Substitutions in a minibinder against a Leptospira GST N-terminal domain-containing protein

Target sequence: MSANLYTFPISHFSEKARWGLDLANYPYELNPLIPGQHIQTLKPKVSELYVPVLETDSGIIQGSGAILDLVEEKAFGRRASDEEKQMEEKIDNQIGKSLQTLLYHFILDYPEIVGKLFLLKPADISETVAPPEHFELIALSLKRRYKITPKNLEVVKLALDECSKELIQIYKSKKYFNGNSFGRVDLTLASLMGMLSEPKESPAYPWFTSVTMPEPFLQWRNNLGYDILFEKIKEFYKDFRIQSK

Starting binder: MSLNKKVEELYDSFLNIPLYPETAEIARELGDLYVKVIDNDGSEELFKEMREVYDELVADIKEIERKQ

Computed backbone of the complex, before any changes:
């Protein structure tokens, strides 16, 4: 085992990287971290304290896109085109980052939900789990980091919707973004939107089924109108998600 | 530089300072002032207050770290 992948269990960007590594049959050890406590582990390794981080004998690669760059030819049998790279970046920014902000917006008032979602192993839905130690400071840190304000929430909802509606039109007529084969765009959409579509093959599925999400989240999700994307994501997970050992 | 740019630069500076339990209330106040500033189209008076709270926070952080 020569590589270490540092993640958060529910991080959709970590899932994007993990899925690519698994498709490439790239050998790594999974090192899940607890948000907040990850600082001690990551501080000596990277200047920016975010996951995913892949630590190899030859160096450290940080970020889901950079990790996919490492393995894309083996994972997909080809290199992504410039058009595919541009769409992946758009999905990262408008879907991935927006959903990260929105998830925290919906859950940070619910310490028990956050407590379960931050565990290194999923709880049972019937279990009571203590909130994270120093929860109020953690919540403040996340609200600050992700700019959880009424104005920014409006911006991220519009960005999410714009990119999602563009992808809906594409997937109405194409099986895959490039038309021919499963690629980085398809993987990126499926991994980053997995918290909404909840595919059972996702490694994060047990965490999201360990909680009852807040009613405002459920109402918002049910009114998005992204059923075409959710069906595509379920098909992509069913057909292409190789579980790591 | 425009007021909006000054507000966002101050908020970016806030993102880069540590959070301690002892300063959490002041840090929360700064976040609340940021929301008020952006909701009021960048009021100069609210920005001045935001700057004053930021300076107090930084001073309190320096004192905490000096005692460590």
């Amino acid at each position: 085992m020569s590589a270490n992948l540092y993640t958060f269990p529910i991080s959709h960007f970590s899932e994007k990287a993990r899925w690519g590594l698994d498709l490439a049959n790239y050998p790594y050890e999974l090192n899940p971290l607890i948000p907040g406590q990850h600082i001690q582990t990551l501080k000596p390794k990277v200047s920016e304290l975010y996951v995913p981080v892949l630590e190899t004998d030859s160096g450290i690669i940080q970020g889901s896109g950079a990790i996919l760059d490492l393995v894309e030819e083996k994972a997909f049998g080809r290199r992504a085109s410039d058009e595919e790279k541009q769409m992946e970046e758009k999905i990262d920014n408008q879907i991935g980052k927006s959903l990260q902000t929105l998830l925290y917006h919906f859950i940070l008032d619910y310490p028990e939900i956050v407590g379960k979602l931050f565990l290194l192993k999923p709880a049972d839905i019937s279990e009571t789990v203590a909130p994270p130690e120093h929860f109020e400071l953690i919540a403040l840190s996340l609200k600050r980091r992700y700019k959880i304000t009424p104005k920014n929430l409006e911006v991220v909802k519009l960005a999410l919707d714009e990119c999602s509606k563009e992808l809906i039109q594409i997937y109405k007529s194409k099986k895959y973004f490039n038309g021919n084969s499963f690629g980085r765009v398809d993987l990126t959409l499926a991994s980053l939107m997995g918290m909404l579509s909840e595919p059972k093959e996702s490694p994060a599925y047990p965490w999201f089924t360990s909680v009852t999400m807040p009613e405002p989240f459920l109402q918002w999700r049910n009114n998005l109108g992204y059923d075409i994307l959710f069906e595509k994501i379920k098909e992509f997970y069913k057909d292409f998600r190789i579980q790591s050992k | 530089m425009s007021l909006n740019k000054k507000v966002e630069e101050l908020y970016d500076s806030f993102l880069n300072i540590p959070l301690y339990p002892e300063t959490a209330e002041i840090a929360r106040e700064l976040g609340d002032l940021y929301v008020k500033v952006i909701d009021n189209d960048g009021s100069e008076e609210l920005f001045k207050e935001m700057r004053e709270v930021y300076d107090e926070l930084v001073a309190d952080i320096k004192e905490i770290e000096r005692k460590q």

All structures and outcomes here are computed predictions, and none has been tested by experiment.

1. Binder Ile38, in helix 2, rests against the target's Lys151. Is the predicted effect of Ile38 to Met on affinity enhancing, neutral or detrimental? Result: Neutral. The backbone of Met38 hydrogen-bonds to Lys151, apparently a fair trade for the earlier contact. The starting design remains the baseline.

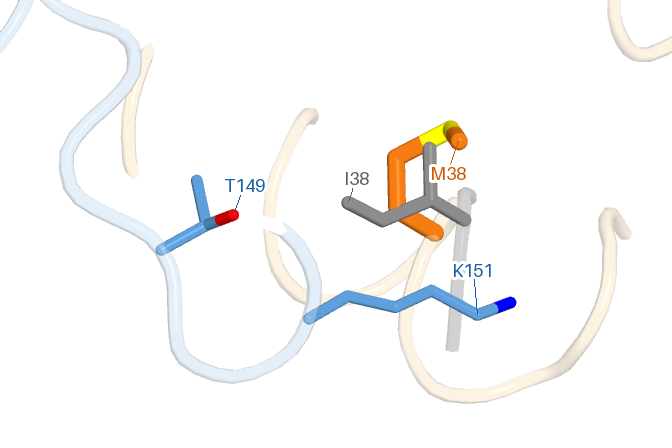
Ile38 to Met near Thr149 and Lys151, with the old side chain in gray, the new one in orange and target residues in blue. Only one of the repeated predictions is pictured each time, with dashes for its possible hydrogen bonds; only those that persist from model to model count as bonds in the text.

2. Binder Tyr34, in helix 2, lies against the target's Thr149. Is Tyr34 to Phe predicted to gain affinity? Result: No, predicted affinity falls sharply, and the binder has no reliable placement on the target. Only a hydroxyl is removed, which suggests that this group matters, though the contact with Thr149 does not explain why. Tyr34 stays.

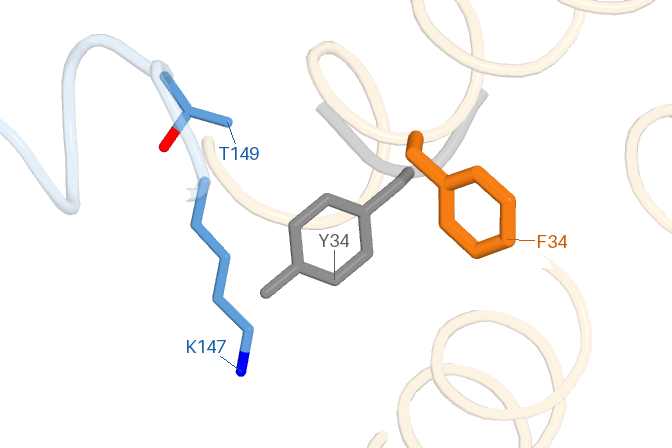
Tyr34 to Phe, with target Lys147 and Thr149.

3. This trial combines Ile17 to Leu, Thr23 to Ser and Ile38 to Met. In the binder's first loop, Ile17 hydrogen-bonds through its backbone to the target's Arg144, while Thr23 has no lasting target contact. Ile38 touches target Lys151. How is the variant expected to compare with the baseline? Result: It probably outperforms it, and all three substitutions are carried forward. Leu17 keeps the backbone bond, Ser23 stays clear of the target, and Met38 both touches and hydrogen-bonds to Lys151. Since Met38 alone was neutral, the gain may come from the loop or from the combination.

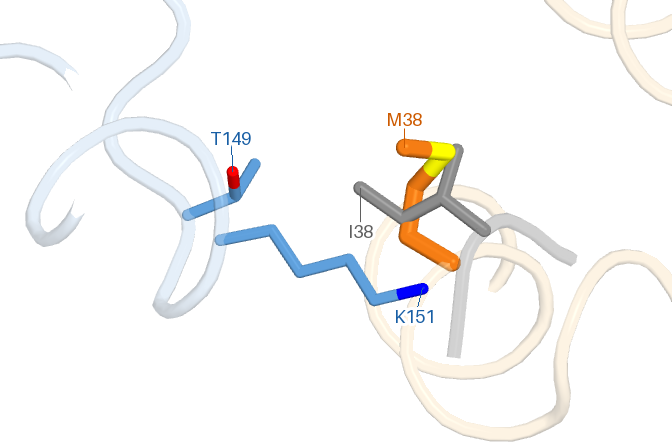
Ile38 to Met, with target Thr149 and Lys151.

4. Binder Ile61, in helix 3, makes no consistent contact with the target. Is the predicted effect of Ile61 to Val on affinity positive, negative or null? Result: Positive, and Val61 joins the baseline. It too lies away from the target, so the contacts offer no explanation. The smaller side chain might change how the binder's own helices settle together.

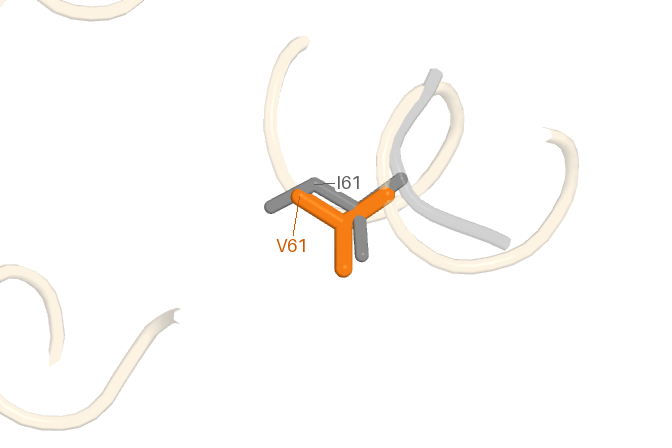
Ile61 to Val, with no target residue close enough to draw.

5. This trial combines Tyr11 to Phe, Leu17 to Ile and Tyr20 to Ser. Binder Tyr11, in helix 1, hydrogen-bonds to the backbone of target Arg144 and lies against Arg144 and Lys147. In the loop, Leu17 bonds through its backbone to Arg144, and Tyr20 grazes target Leu137. Is predicted binding increased, decreased or unchanged? Result: Greatly decreased, with no dependable model of the complex, so the baseline stands. Phenylalanine lacks the hydroxyl for Tyr11's hydrogen bond, which makes it a suspect, but no substitution is isolated here.

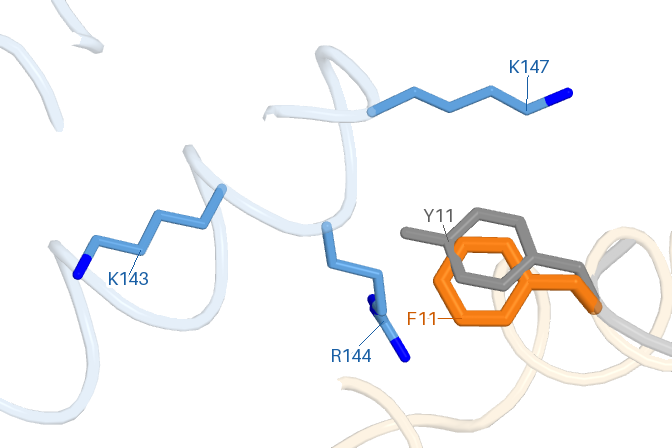
Tyr11 to Phe, with the variant laid onto the earlier design's pose beside target Lys143, Arg144 and Lys147.

6. Binder Pro21, in the first loop, sits against the target's Leu137. Is Pro21 to Asp predicted to be enhancing, neutral or detrimental for affinity? Result: Detrimental, and Pro21 stays. Asp21 gains a hydrogen bond to target His134 but gives up the Leu137 contact. A charged side chain is probably a poor neighbor for that leucine, and the new bond does not seem to compensate.

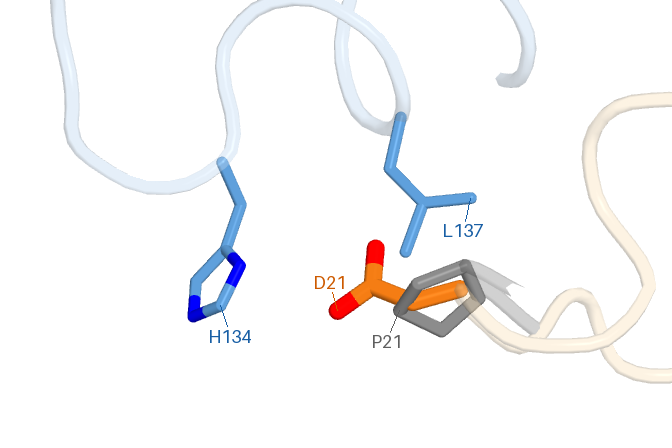
Pro21 to Asp, with target His134 and Leu137.

7. This trial combines Glu8 to Gln, Leu17 to Met and Met38 to Asn. Binder Glu8, in helix 1, forms a salt bridge with target Lys147, while the backbones of Leu17 and Met38 hydrogen-bond to target Arg144 and Lys151, respectively. Does the model predict a gain in affinity? Result: No, it predicts a reduction, and none of the three is kept. Both backbone bonds survive, but the uncharged Gln8 only brushes Lys147. The lost salt bridge is a plausible cause, although the other substitutions may contribute.

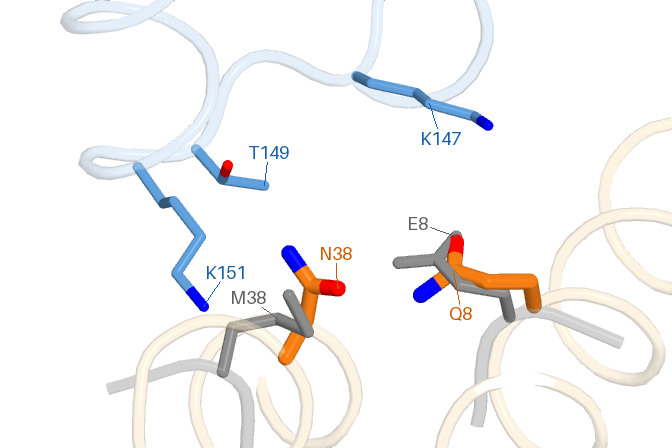
Met38 to Asn and Glu8 to Gln, with target Lys147, Thr149 and Lys151.

8. Binder Leu19, in the first loop, nestles against the target's Leu140, Ser141 and Arg144. How is Leu19 to Arg expected to compare with the baseline? Result: It probably underperforms by a wide margin and is dropped. The model cannot place this variant with confidence. The site appears suited to leucine's shape and nonpolar surface, whereas arginine is longer and would bring a positive charge close to Arg144.

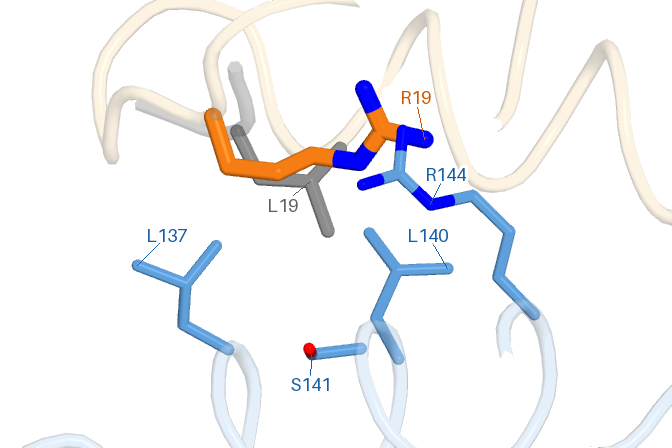
Leu19 to Arg, with the variant laid onto the earlier design's pose beside target Leu137, Leu140, Ser141 and Arg144.

9. Binder Ala24, in helix 2, makes light contact with the target's Leu137 and Leu140. Is the predicted effect of Ala24 to Val on affinity positive, negative or null? Result: Negative, so Ala24 stays. Val24 presses more closely on Leu137 but no longer touches Leu140. Its branched side chain may crowd this spot, and valine is generally less comfortable in a helix than alanine.

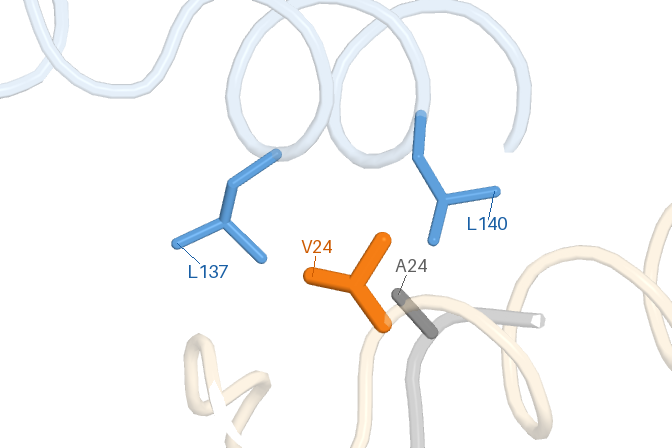
Ala24 to Val, with target Leu137 and Leu140.

10. The binder's loop residue Leu19 meets target Leu140, Ser141 and Arg144. Does Leu19 to Val leave predicted binding increased, decreased or unchanged? Result: Sharply decreased, with no trustworthy bound arrangement, and Leu19 stays. Valine is nonpolar but shorter, and probably cannot fill the same space. Together with the arginine trial, this suggests that the site needs a close fit as well as hydrophobic character.

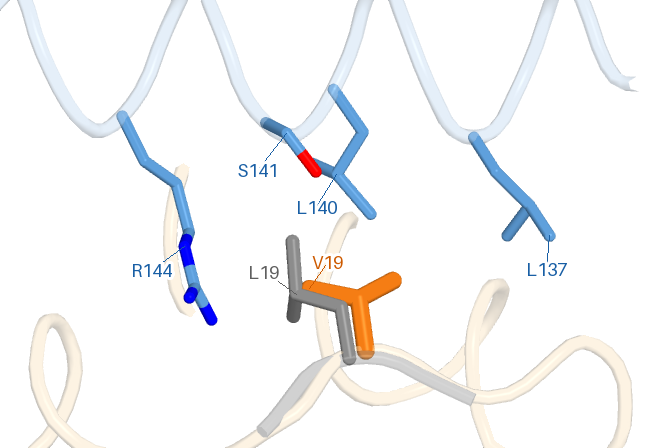
Leu19 to Val, with target Leu137, Leu140, Ser141 and Arg144.

11. Binder Glu8, in helix 1, pairs its negative charge with the target's Lys147. Is the predicted effect of Glu8 to Met on affinity enhancing, neutral or detrimental? Result: Strongly detrimental, and Glu8 stays. Met8 keeps no stable contact with the target. This substitution is made alone, so it supports the inference from trial 7 that the salt bridge matters.

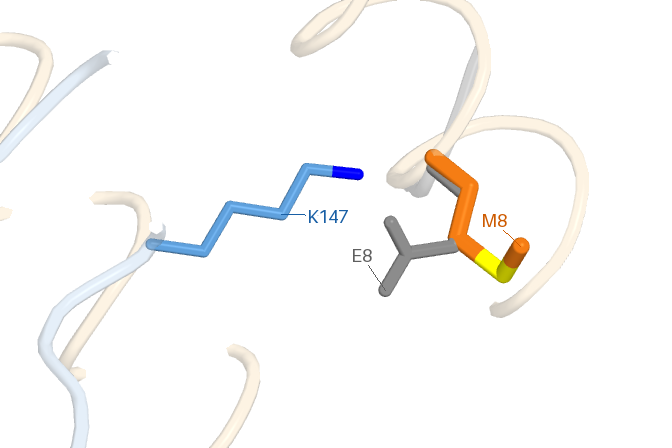
Glu8 to Met, with target Lys147.

12. Binder Gly31, in helix 2, has no side chain and no regular contact with the target. Is Gly31 to Phe predicted to gain affinity? Result: Yes, predicted affinity improves greatly, and Phe31 enters the baseline. Its ring lies against target Leu140, Lys143, Arg144 and Thr149. It likely fills a gap left by glycine, covering the leucine and the nonpolar stems of the lysine and arginine. Replacing glycine may also steady the helix.

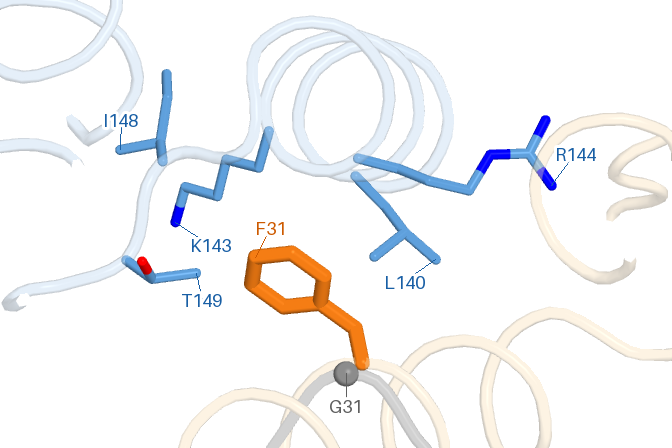
Gly31 to Phe, with target Leu140, Lys143, Arg144, Ile148 and Thr149.

13. Binder Phe14, in helix 1, lies against the target's Arg144 and hydrogen-bonds to it through the backbone. How is Phe14 to Tyr expected to compare with the baseline? Result: It probably matches it, and Phe14 is retained. Tyr14 preserves both interactions, and its added hydroxyl appears to find no partner on the target.

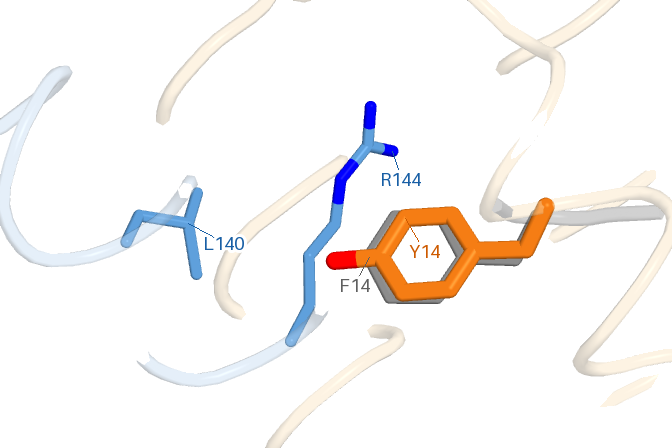
Phe14 to Tyr, with target Leu140 and Arg144.

14. Binder Asp39, in helix 2, skims the target's Pro150 and Lys151. Is the predicted effect of Asp39 to Glu on affinity positive, negative or null? Result: Null, and the baseline is unchanged. Glu39 keeps the charge and brushes only Pro150. Such slight contacts probably contribute little with either residue.

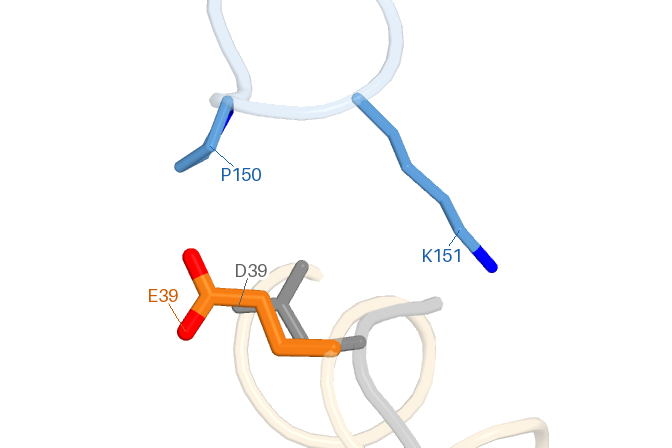
Asp39 to Glu, with target Pro150 and Lys151.

15. This trial combines Leu15 to Arg, Val35 to Leu and Asp39 to Ala. Binder Leu15, in helix 1, rests on target Arg144. In helix 2, Val35 sits against target Thr149 and Pro150, and Asp39 grazes Pro150 and Lys151. Is predicted binding increased, decreased or unchanged? Result: Greatly decreased, and all three are discarded. Arg15 touches target Arg144 and Arg145 and adds a backbone hydrogen bond to Arg144. Leu35 keeps only Thr149, Ala39 loses touch with the target, and binder Met38 gains contact with Lys151. Adding a positive charge and removing a negative one may be costly beside this basic surface, but the blame cannot be assigned to one substitution.

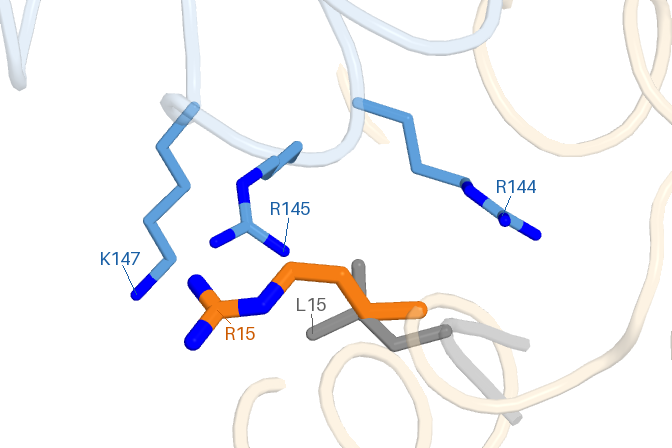
Leu15 to Arg, with target Arg144, Arg145 and Lys147.

16. The binder's loop residue Pro21 leans on target Leu137. Is Pro21 to Phe predicted to be enhancing, neutral or detrimental for affinity? Result: Neutral, and Pro21 stays. Phe21 makes only glancing contact with target His134 and Leu137. Given the loss with aspartate, nonpolar character seems to matter more here than proline's particular ring.

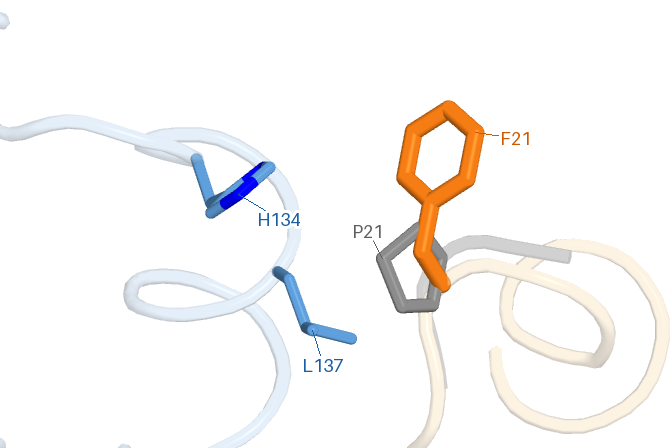
Pro21 to Phe, with target His134 and Leu137.

17. Binder Leu15, in helix 1, lies along the target's Arg144. Is Leu15 to Met predicted to gain affinity? Result: No, predicted affinity is essentially unchanged, and Leu15 is retained. Met15 makes the same contact, probably because either nonpolar side chain can cover the arginine's stem.

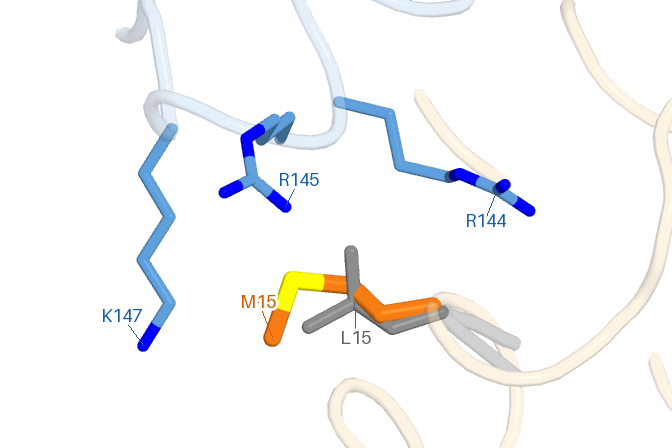
Leu15 to Met, with target Arg144, Arg145 and Lys147.

18. Binder Asp41, in the loop after helix 2, forms a salt bridge with the target's Lys151. How is Asp41 to Glu expected to compare with the baseline? Result: It probably matches it, and Asp41 stays. Glu41 keeps the charge but only grazes Lys151, suggesting that this salt bridge matters less than the one at Glu8.

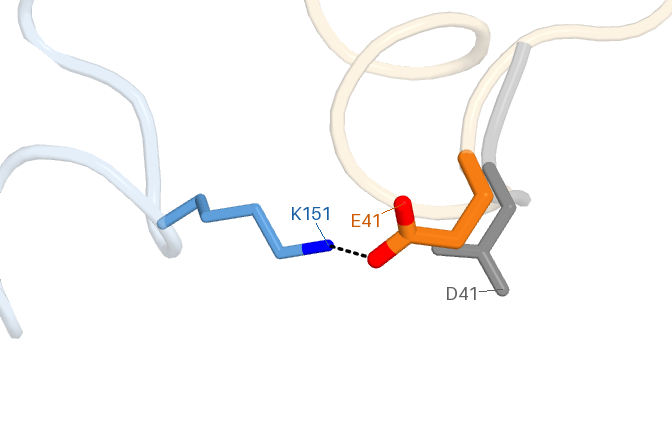
Asp41 to Glu, with target Lys151.

The best design overall is the baseline reached in trial 12, carrying Ile17 to Leu, Thr23 to Ser, Gly31 to Phe, Ile38 to Met and Ile61 to Val. It is predicted to bind far better than the start, with a confidently modelled interface.

Final binder: MSLNKKVEELYDSFLNLPLYPESAEIARELFDLYVKVMDNDGSEELFKEMREVYDELVADVKEIERKQ

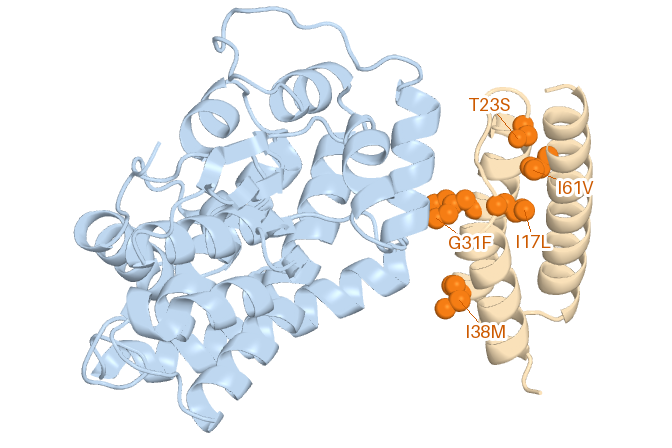
The final complex, with the target in pale blue, the binder in pale orange and side chains that differ from the start as orange spheres.

The predictions favor a binder that surrounds the target's Arg144 and covers the nearby Leu137, Leu140 and Thr149. Binder Tyr11 hydrogen-bonds to the backbone of Arg144, the backbones of Phe14 and Leu17 bond to that same residue, and Leu15, Leu19 and Phe31 lie against it. The clearest preferences are an acidic residue at binder position 8 for target Lys147, leucine at 19, a large aromatic ring in place of glycine at 31, and tyrosine at 34 beside target Thr149.

Other binder positions allow some choice: Phe or Tyr at 14, Leu or Met at 15, Pro or Phe at 21, and Asp or Glu at 39 and 41. The predictions weigh against removing the charge at 8, putting Arg or Val at 19, placing Asp at 21, enlarging Ala24 to Val, or losing the hydroxyl at 34. On less direct evidence, they also favor keeping Tyr11 and avoiding extra positive charge near the target's arginines and lysines.